Reading an antibody interface with a HicA family toxin

The starting design is an antibody Fv set against the helix, strand and loop residues of an addiction module toxin of the HicA family, from Actinomycetes.

Target: MKPMSYRDLARRLRRAGCSIIRSSGRHEVWECPCGKHHAPVPNHGRGSVVAAGTVRSIITQLSCLPPGVVQ

Starting design: VH: EVQLQQSGAELVKPGASVKLSCTASGFDLEYTHLHWVKQRPEKGLEWIGRIFPNLGFIKYDPKFQDKATITADTSSNTAYLQLSSLTSEDTAVYYCAGEYDGYFPYWGQGTTLTVSS VL: DIQMTQSPASLSASVGETVTITCRASGNIYNSLAWYQQKQGKSPQLLVYNANNLADGVPSRFSGSGSGTQYSLKINSLQPEDFGSYYCQHYYFGRVTFGGGTKLEIK

Predicted structure:
């Protein structure tokens, strides 16, 4: 995983069928398209960088996503 | 602009099946959660289920698990709701709705289904 | 599963009055709640999402509020076009639940 901007991560997650189901300040909870899995995603602004380890953790928690769907 | 156009009214006999359609324009249905909602006369809204066509994820409310079948044809940008073993309890208006983050900014105009002997 | 209890089931009010419609959830829904207006013979239309965000084009006399298990839709200074039915809606793990609805009628 490479780091990416919040904007790019959010766009990829939405195209994969993920949705924001909760939002509080700088913290969002996203849900996978199967409806069974959630991941916290930091949002410090559209251009803010989400570290590679955080991107990997998000993808791992949204475990119904096929490999490479969030590239 | 974004629209959901539903098929016309249906009058059917008990015991039959019907397939209702919902065609999207202005967006790609393949990458959208598309929902179906039932409203009986003078009653509230009941959620039937949803589909995410790209990955084939479908979820139903348990009350509709054995009544409804949701499908989509991405090449025609159309979702379908099939209802089986129709009874008078299936007489209702059926809406399709496009989801964003768990809520519905887009609704079809509704299809009236009348089940009458 | 989360149950949504909407109240009142019906409400009579005059043009210019302020009304409040309430939805109670059987558990914390973390502001994952929307409100819809449905005029007679028409499709529902989104008014409020995420408990307190107005949808585009919705007049500012509408407002949503609440947290935890209690949520409200307030309509200040009712207009003739505001009469109709109102529904709350919650989303949870791919499932959707609507409140029972509130019919708002002219007094």
């Amino acid at each position: 995983m490479k780091p990416m901007s919040y904007r790019d991560l959010a766009r990829r997650l939405r195209r994969a069928g993920c949705s924001i189901i909760r939002s509080s300040g700088r913290h969002e909870v996203w849900e996978c398209p199967c409806g069974k899995h959630h991941a916290p995603v930091p949002n410090h602004g559209r251009g803010s960088v989400v570290a590679a380890g955080t991107v990997r953790s998000i993808i791992t928690q949204l475990s119904c996503l096929p490999p490479g769907v969030v590239q | 602009e974004v629209q959901l156009q539903q098929s016309g009214a249906e009058l059917v006999k008990p015991g039959a099946s019907v397939k209702l359609s919902c065609t999207a324009s202005g967006f790609d249905l393949e990458y959208t959660h598309l929902h179906w909602v039932k409203q009986r006369p003078e009653k509230g809204l009941e959620w039937i289920g949803r589909i995410f066509p790209n990955l084939g994820f479908i979820k139903y409310d348990p009350k509709f698990q054995d009544k409804a079948t949701i499908t989509a044809d991405t090449s025609s940008n159309t979702a379908y709701l099939q209802l089986s073993s129709l009874t008078s309890e299936d007489t209702a208006v059926y809406y399709c709705a496009g989801e964003y983050d768990g809520y519905f900014p887009y609704w079809g105009q509704g299809t009236t289904l009348t089940v009458s002997s | 599963d989360i149950q949504m209890t909407q109240s009142p089931a019906s409400l009579s009010a005059s043009v210019g009055e302020t009304v409040t419609i309430t939805c109670r959830a059987s558990g914390n829904i973390y502001n994952s709640l929307a409100w819809y207006q449905q005029k007679q013979g028409k499709s529902p239309q989104l008014l409020v999402y995420n408990a307190n965000n107005l949808a585009d084009g919705v007049p500012s006399r509408f407002s949503g509020s609440g947290s935890g298990t209690q949520y409200s839709l307030k309509i200040n200074s009712l207009q003739p076009e505001d009469f109709g039915s109102y529904y709350c809606q919650h989303y949870y793990f791919g499932r959707v639940t609507f409140g029972g609805g509130t019919k708002l009628e002219i007094k």

Antibody residues carry H: for the heavy chain or L: for the light chain, and target residues have no prefix. Numbering is sequential along each chain. All structures and outcomes here come from computation, not experiment, and real binding may differ.

In CDR-H1, H:Y31 hydrogen-bonds to R15 and H:H33 to the backbone of G17. In CDR-H2, H:R50 bonds to the backbone of P33, while H:F52, H:L55 and H:F57 cover a patch formed by A16, G17, P33, C34, C64 and P66. CDR-H3 meets R14 through H:Y100 and H:D101. On the light chain, L:Y30 lies against R22, L:Y91 against I21 and E31, and L:F93 against K36 and H38.

Trial 1. H:R50 hydrogen-bonds to the backbone of P33, in a target loop. What follows from H:R50->Y? Prediction: the design falls far behind the start in silico, and no reliable binding arrangement emerges. Arginine's long, flexible side chain suits a backbone carbonyl, and a rigid ring probably cannot put its hydroxyl in the same place.

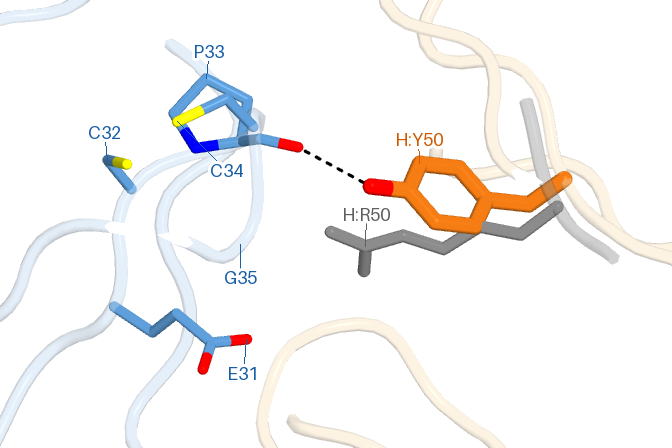
H:R50->Y beside target residues E31 to G35, with the old side chain gray, the new one orange and the target blue. The close-ups each come from a single predicted structure, whose polar contacts are dashed; some don't hold up in repeat predictions, and the text doesn't count them.

Trial 2. H:D101 forms a salt bridge with R14, bonds to the backbone of I20 and rests against that residue. How does H:D101->S fare? Prediction: it is expected to be a much weaker binder, and its placement on the target is uncertain. Serine can hydrogen-bond, but it is shorter and neutral, so the loss of the charge pair is a likely cause.

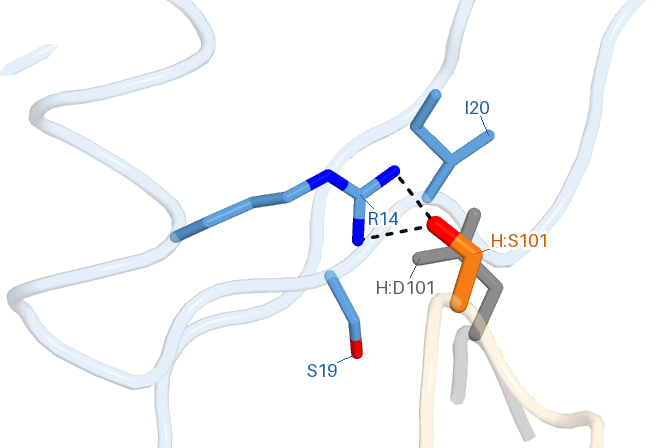
H:D101->S with R14, S19 and I20.

Trial 3. H:D101->T replaces the same partner of R14 and I20, while L:S32->R changes a CDR-L1 residue that grazes I21. What does the pair do? Prediction: it underperforms badly in silico, without a dependable pose. Threonine cannot form the salt bridge, which may be explanation enough, so the arginine's own effect is unknown.

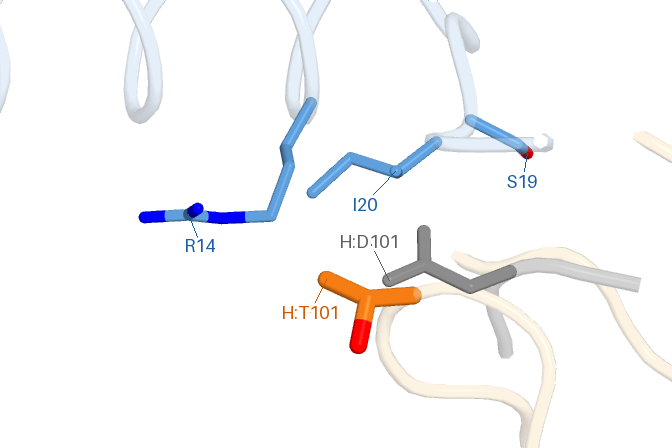
H:D101->T with R14, S19 and I20.

Trial 4. H:E99, in CDR-H3, only brushes the strand residue S19. What happens when H:E99->Q removes its charge but keeps its length? Prediction: the design comes out ahead in the prediction and becomes the running best. The glutamine hydrogen-bonds to S19 and H:L55 gains contact with P33, although H:Y31 loses its bond to R15. An amide can both donate and accept hydrogen bonds, and it is probably easier to bury here than a carboxylate.

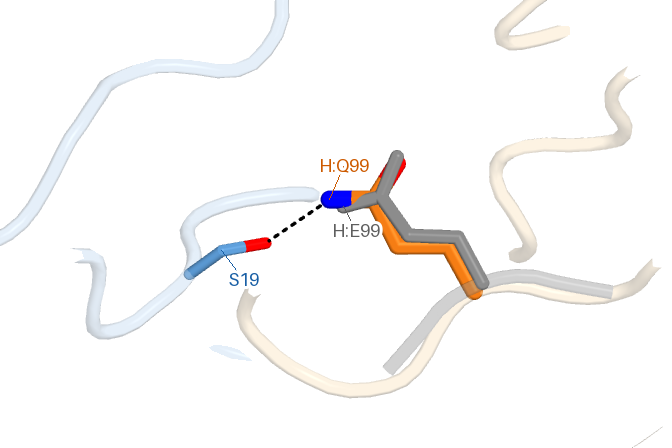
H:E99->Q with S19.

Trial 5. H:D101->A trims the aspartate that holds R14 and I20, and L:Y92->A trims a CDR-L3 tyrosine with no lasting target contact. Where does this leave the design? Prediction: far behind the running best, with no convincing modelled complex. The changes are not separated, but the missing aspartate is the likelier cause, given trial 2.

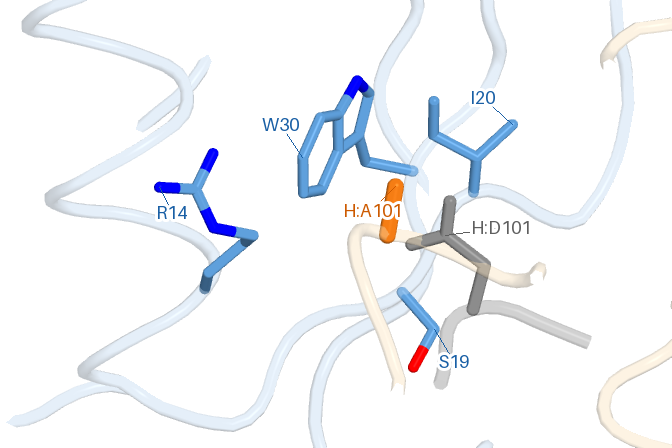
H:D101->A with R14, S19, I20 and W30.

Trial 6. L:Y92 still makes no consistent contact with the target. What is the effect of L:Y92->G alone? Prediction: it outperforms the running best in silico and takes its place. The glycine lightly touches I21 and E31, L:F93 gains contact with I21, and H:H33 settles against G17. Meanwhile L:Y91 gives up its packing on I21 and E31 and its bond to E31. Glycine allows unusual backbone angles, which may let the loop settle differently.

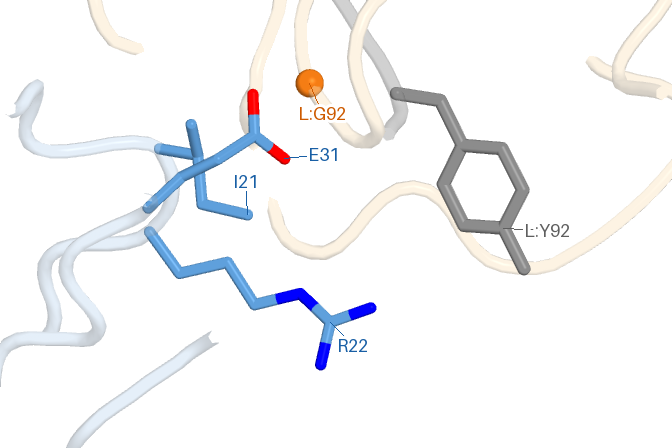
L:Y92->G with I21, R22 and E31.

Trial 7. H:Q99 hydrogen-bonds to S19. How does H:Q99->N, the same amide on a shorter stem, compare? Prediction: predicted affinity falls sharply. Asparagine makes no stable contact, H:Y100 loses its bond to R14, and H:H33 and H:F57 lose packing on G17 and C64. The H:Y100 backbone now bonds to S19 and L:Y91 returns to I21, but these gains do not compensate. Reach appears to matter as much as the amide itself.

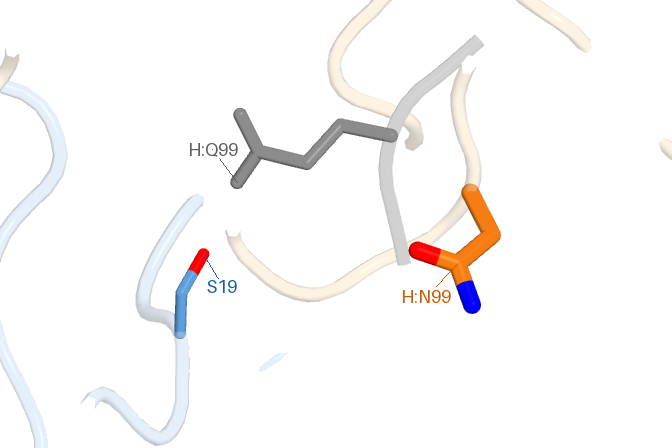
H:Q99->N with S19.

Trial 8. H:F52 lies across A16, G17 and P33. What does the larger ring of H:F52->W bring? Prediction: the variant is expected to be a far weaker binder. Tryptophan keeps those contacts and adds R15, while H:H33 loses its packing on G17. The contacts alone do not explain so large a drop, though crowding is possible.

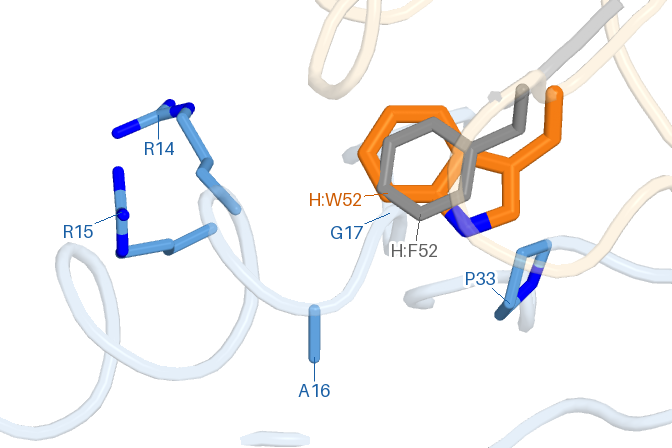
H:F52->W with R14 to G17 and P33.

Trial 9. H:Y100 both leans on R14 and hydrogen-bonds to it. What happens when H:Y100->F removes the hydroxyl? Prediction: the two designs come out about level in silico, and tyrosine stays. Phenylalanine loses the bond but still lies against R14. Aromatic rings pair well with arginine, and the ring seems to supply most of this position's value.

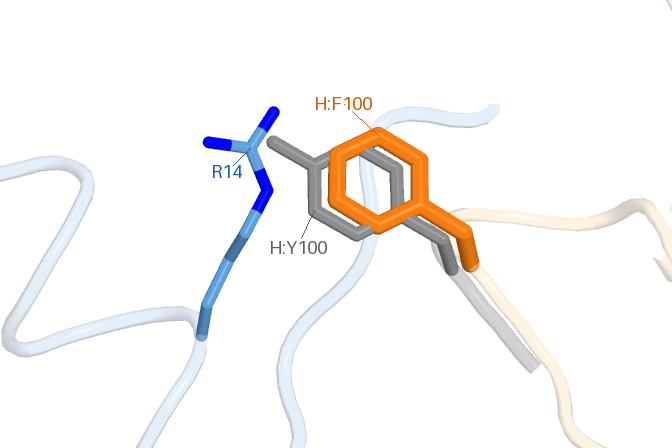
H:Y100->F with R14.

Trial 10. In the running best, H:D101 pairs with R14, touches I20 and bonds to its backbone, and uses its own backbone to bond to S19. What comes of H:D101->M? Prediction: computed affinity drops steeply. Methionine keeps only the packing on I20, while H:Y100 loses its bond to R14 and H:F57 leaves C64. As with serine, threonine and alanine, a neutral side chain seems unable to do the carboxylate's job.

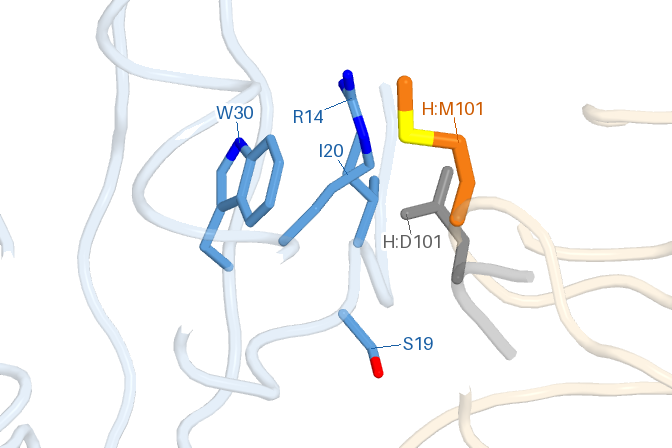
H:D101->M with R14, S19, I20 and W30.

Trial 11. H:N54, in CDR-H2, has no regular partner on the target. How does H:N54->R change things? Prediction: predicted affinity rises, and this design becomes the running best. Arginine hydrogen-bonds to the backbone of R15, and a backbone bond appears between L:G94 and G35. Carbonyls at the end of a helix often welcome a positive donor, which may explain why arginine suits a site so near another arginine.

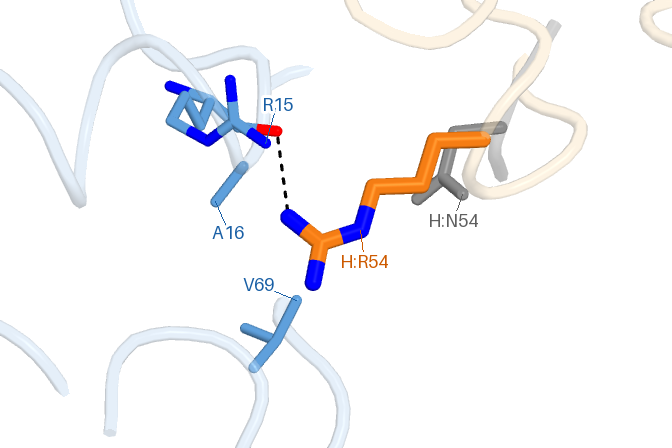
H:N54->R with R15, A16 and V69.

Trial 12. H:Y100->D puts an acid in place of the ring that contacts and bonds to R14, and L:Y91->V shrinks a residue that now only skims I21. How do they do together? Prediction: the pair comes out behind in the prediction. Neither new residue holds a target contact, and the H:H33 packing on G17 and the L:G94 bond to G35 disappear. An opposite charge does not guarantee a salt bridge, though the loss cannot be assigned to either change alone.

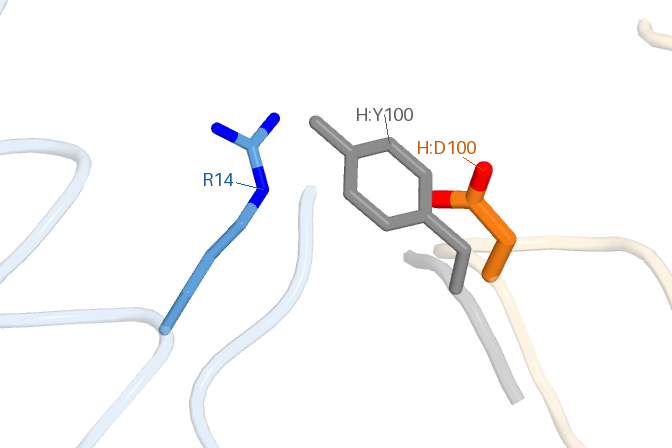
H:Y100->D with R14.

Trial 13. L:Y91 has just that light contact with I21. What does L:Y91->N do by itself? Prediction: it underperforms the running best in silico. Asparagine does not engage the target, and the bonds from H:Y100 to R14 and from L:G94 to G35 are lost. A small polar group is plausibly a poor neighbor for isoleucine, and the ring may also have supported the surrounding loops.

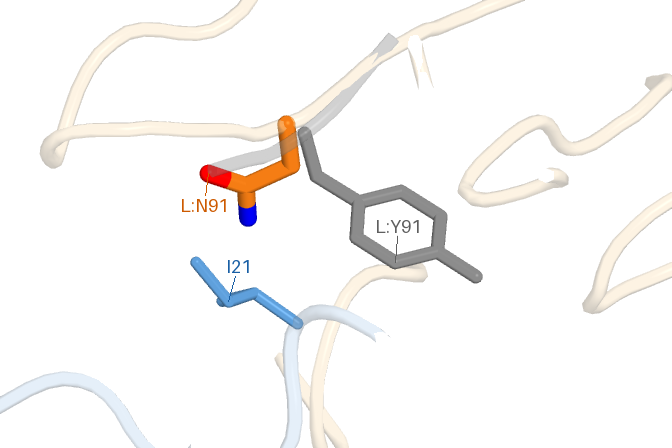
L:Y91->N with I21.

Trial 14. L:G92 sits at the edge of I21 and E31, while L:F93 lies against R22 and H38 and bonds to E31 through its backbone. What results from L:G92->L with L:F93->D? Prediction: computed affinity is essentially unchanged, and neither change is kept. Leucine lightly touches I21, E31 and H38. Aspartate keeps the backbone bond and adds one to H38, but brings its negative charge close to E31. L:Y91 regains its packing on I21 and E31 and its bond to E31, while L:G94 loses G35. Gains and losses may simply cancel.

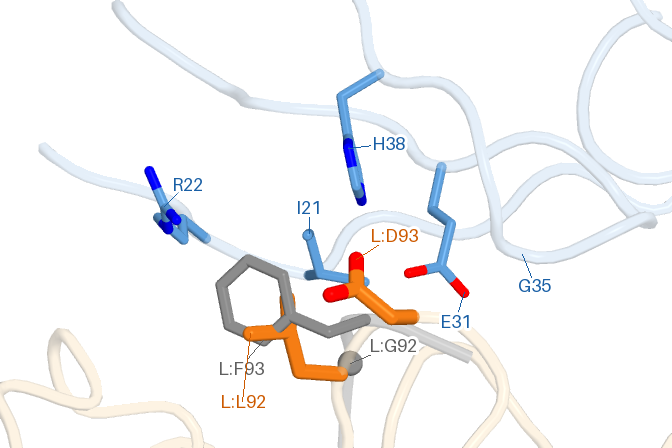
L:F93->D and L:G92->L with I21, R22, E31, G35 and H38.

Trial 15. H:R54 bonds to the backbone of R15. How does the design respond to H:R54->G? Prediction: it is expected to be a weaker binder. Glycine makes no lasting contact, and the L:G94 bond to G35 goes too. Since asparagine also ranks below arginine here, a long hydrogen-bond donor appears to be the useful feature.

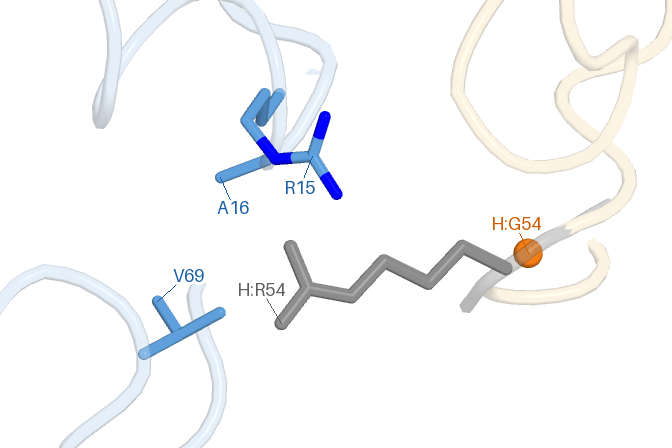
H:R54->G with R15, A16 and V69.

Trial 16. H:L55 rests on P66 and V69, in a target loop. What does H:L55->S do there? Prediction: the variant lands far behind in silico. Serine loses touch with the target, and the bonds from H:R54 to R15 and from L:G94 to G35 vanish. Proline and valine offer a nonpolar surface, and leucine's fit against it probably steadies its neighbor H:R54 as well.

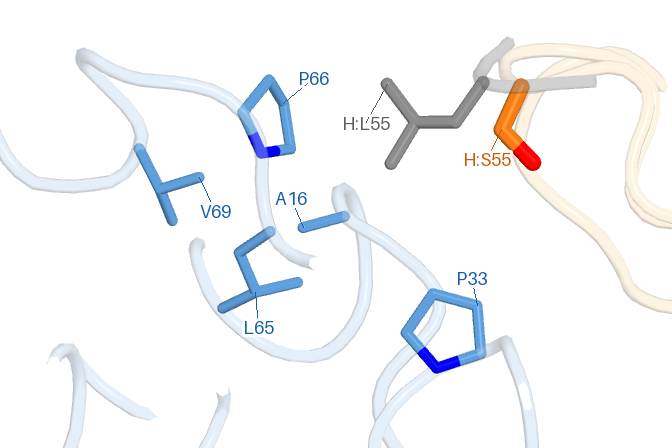
H:L55->S with A16, P33, L65, P66 and V69.

Trial 17. H:G102->S adds a side chain at a CDR-H3 position with no stable contact, and L:Y91->L replaces the ring that grazes I21. How does this combination compare? Prediction: it comes out ahead in the prediction, and both changes enter the running best. Serine brushes I20 and I21, leucine brushes I21 and E31, and the L:G94 bond to G35 is absent. A closer fit around I21 is plausible, but such light contacts explain little, and neither change can be credited alone.

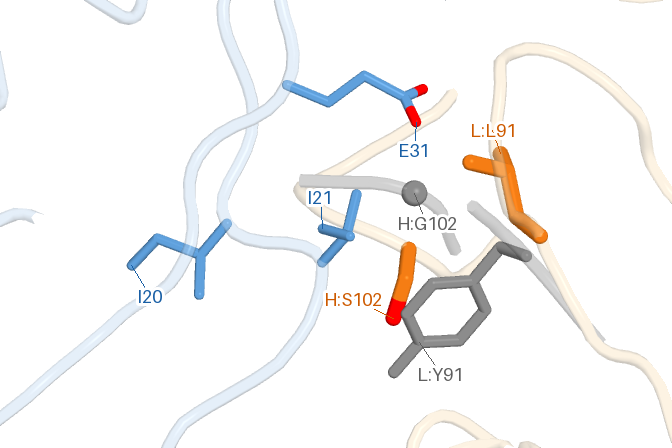
H:G102->S and L:Y91->L with I20, I21 and E31.

Trial 18. H:F52 now covers A16 and G17. What happens with the smaller, still nonpolar side chain of H:F52->L? Prediction: predicted affinity falls, and phenylalanine stays. Leucine touches G17 and P33 but loses A16. Taken with the tryptophan result, this suggests that the site prefers a flat ring of phenylalanine's size.

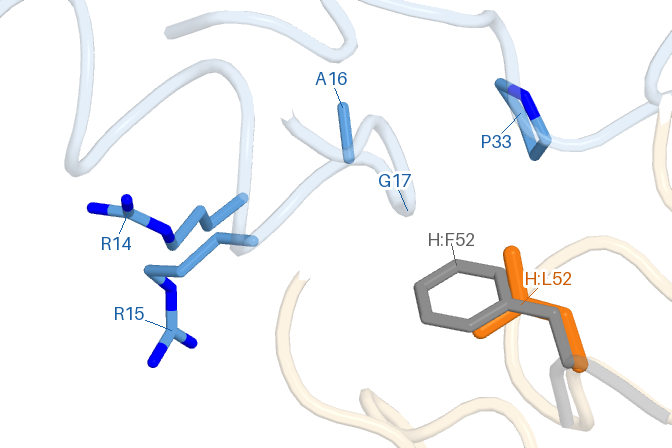
H:F52->L with R14 to G17 and P33.

The best design overall is the one from trial 17, carrying H:E99->Q, L:Y92->G, H:N54->R, H:G102->S and L:Y91->L. It is expected to be a much stronger binder than the start, and its interface is modelled with confidence.

Final design: VH: EVQLQQSGAELVKPGASVKLSCTASGFDLEYTHLHWVKQRPEKGLEWIGRIFPRLGFIKYDPKFQDKATITADTSSNTAYLQLSSLTSEDTAVYYCAGQYDSYFPYWGQGTTLTVSS VL: DIQMTQSPASLSASVGETVTITCRASGNIYNSLAWYQQKQGKSPQLLVYNANNLADGVPSRFSGSGSGTQYSLKINSLQPEDFGSYYCQHLGFGRVTFGGGTKLEIK

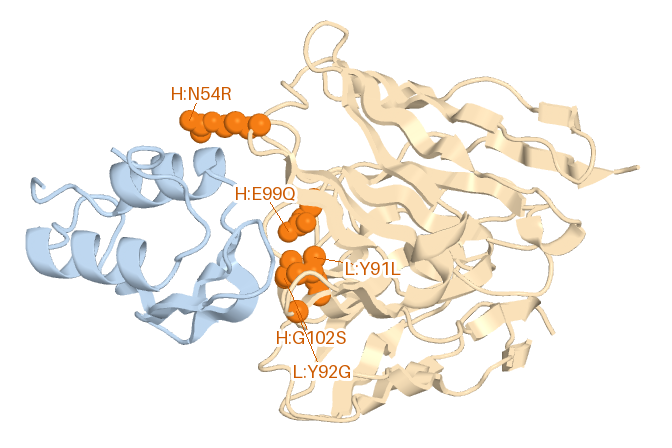
The whole final complex, with the target pale blue, the binder pale orange and the side chains that differ from the start as orange spheres.

The predictions favor a binder that holds this target mainly through the heavy chain. R14 is best met by an aspartate at H:101, which also bonds to the I20 backbone, with tyrosine or phenylalanine beside it at H:100. S19 suits the long, neutral amide of glutamine at H:99. Arginines at H:50 and H:54 reach the backbones of P33 and R15. The nonpolar surface favors phenylalanine at H:52, over A16 and G17, and leucine at H:55, against P66.

The light chain appears more adaptable. Glycine is preferred to tyrosine at L:92, and leucine at L:91 does well together with serine at H:102. In the final model, L:S32 bonds to the I21 backbone, and the backbones of L:F93 and L:G94 bond to E31.

The predictions argue against a neutral residue at H:101, a shorter amide at H:99, tyrosine at H:50, glycine at H:54, a larger or smaller side chain at H:52, and small polar residues at H:55 or L:91.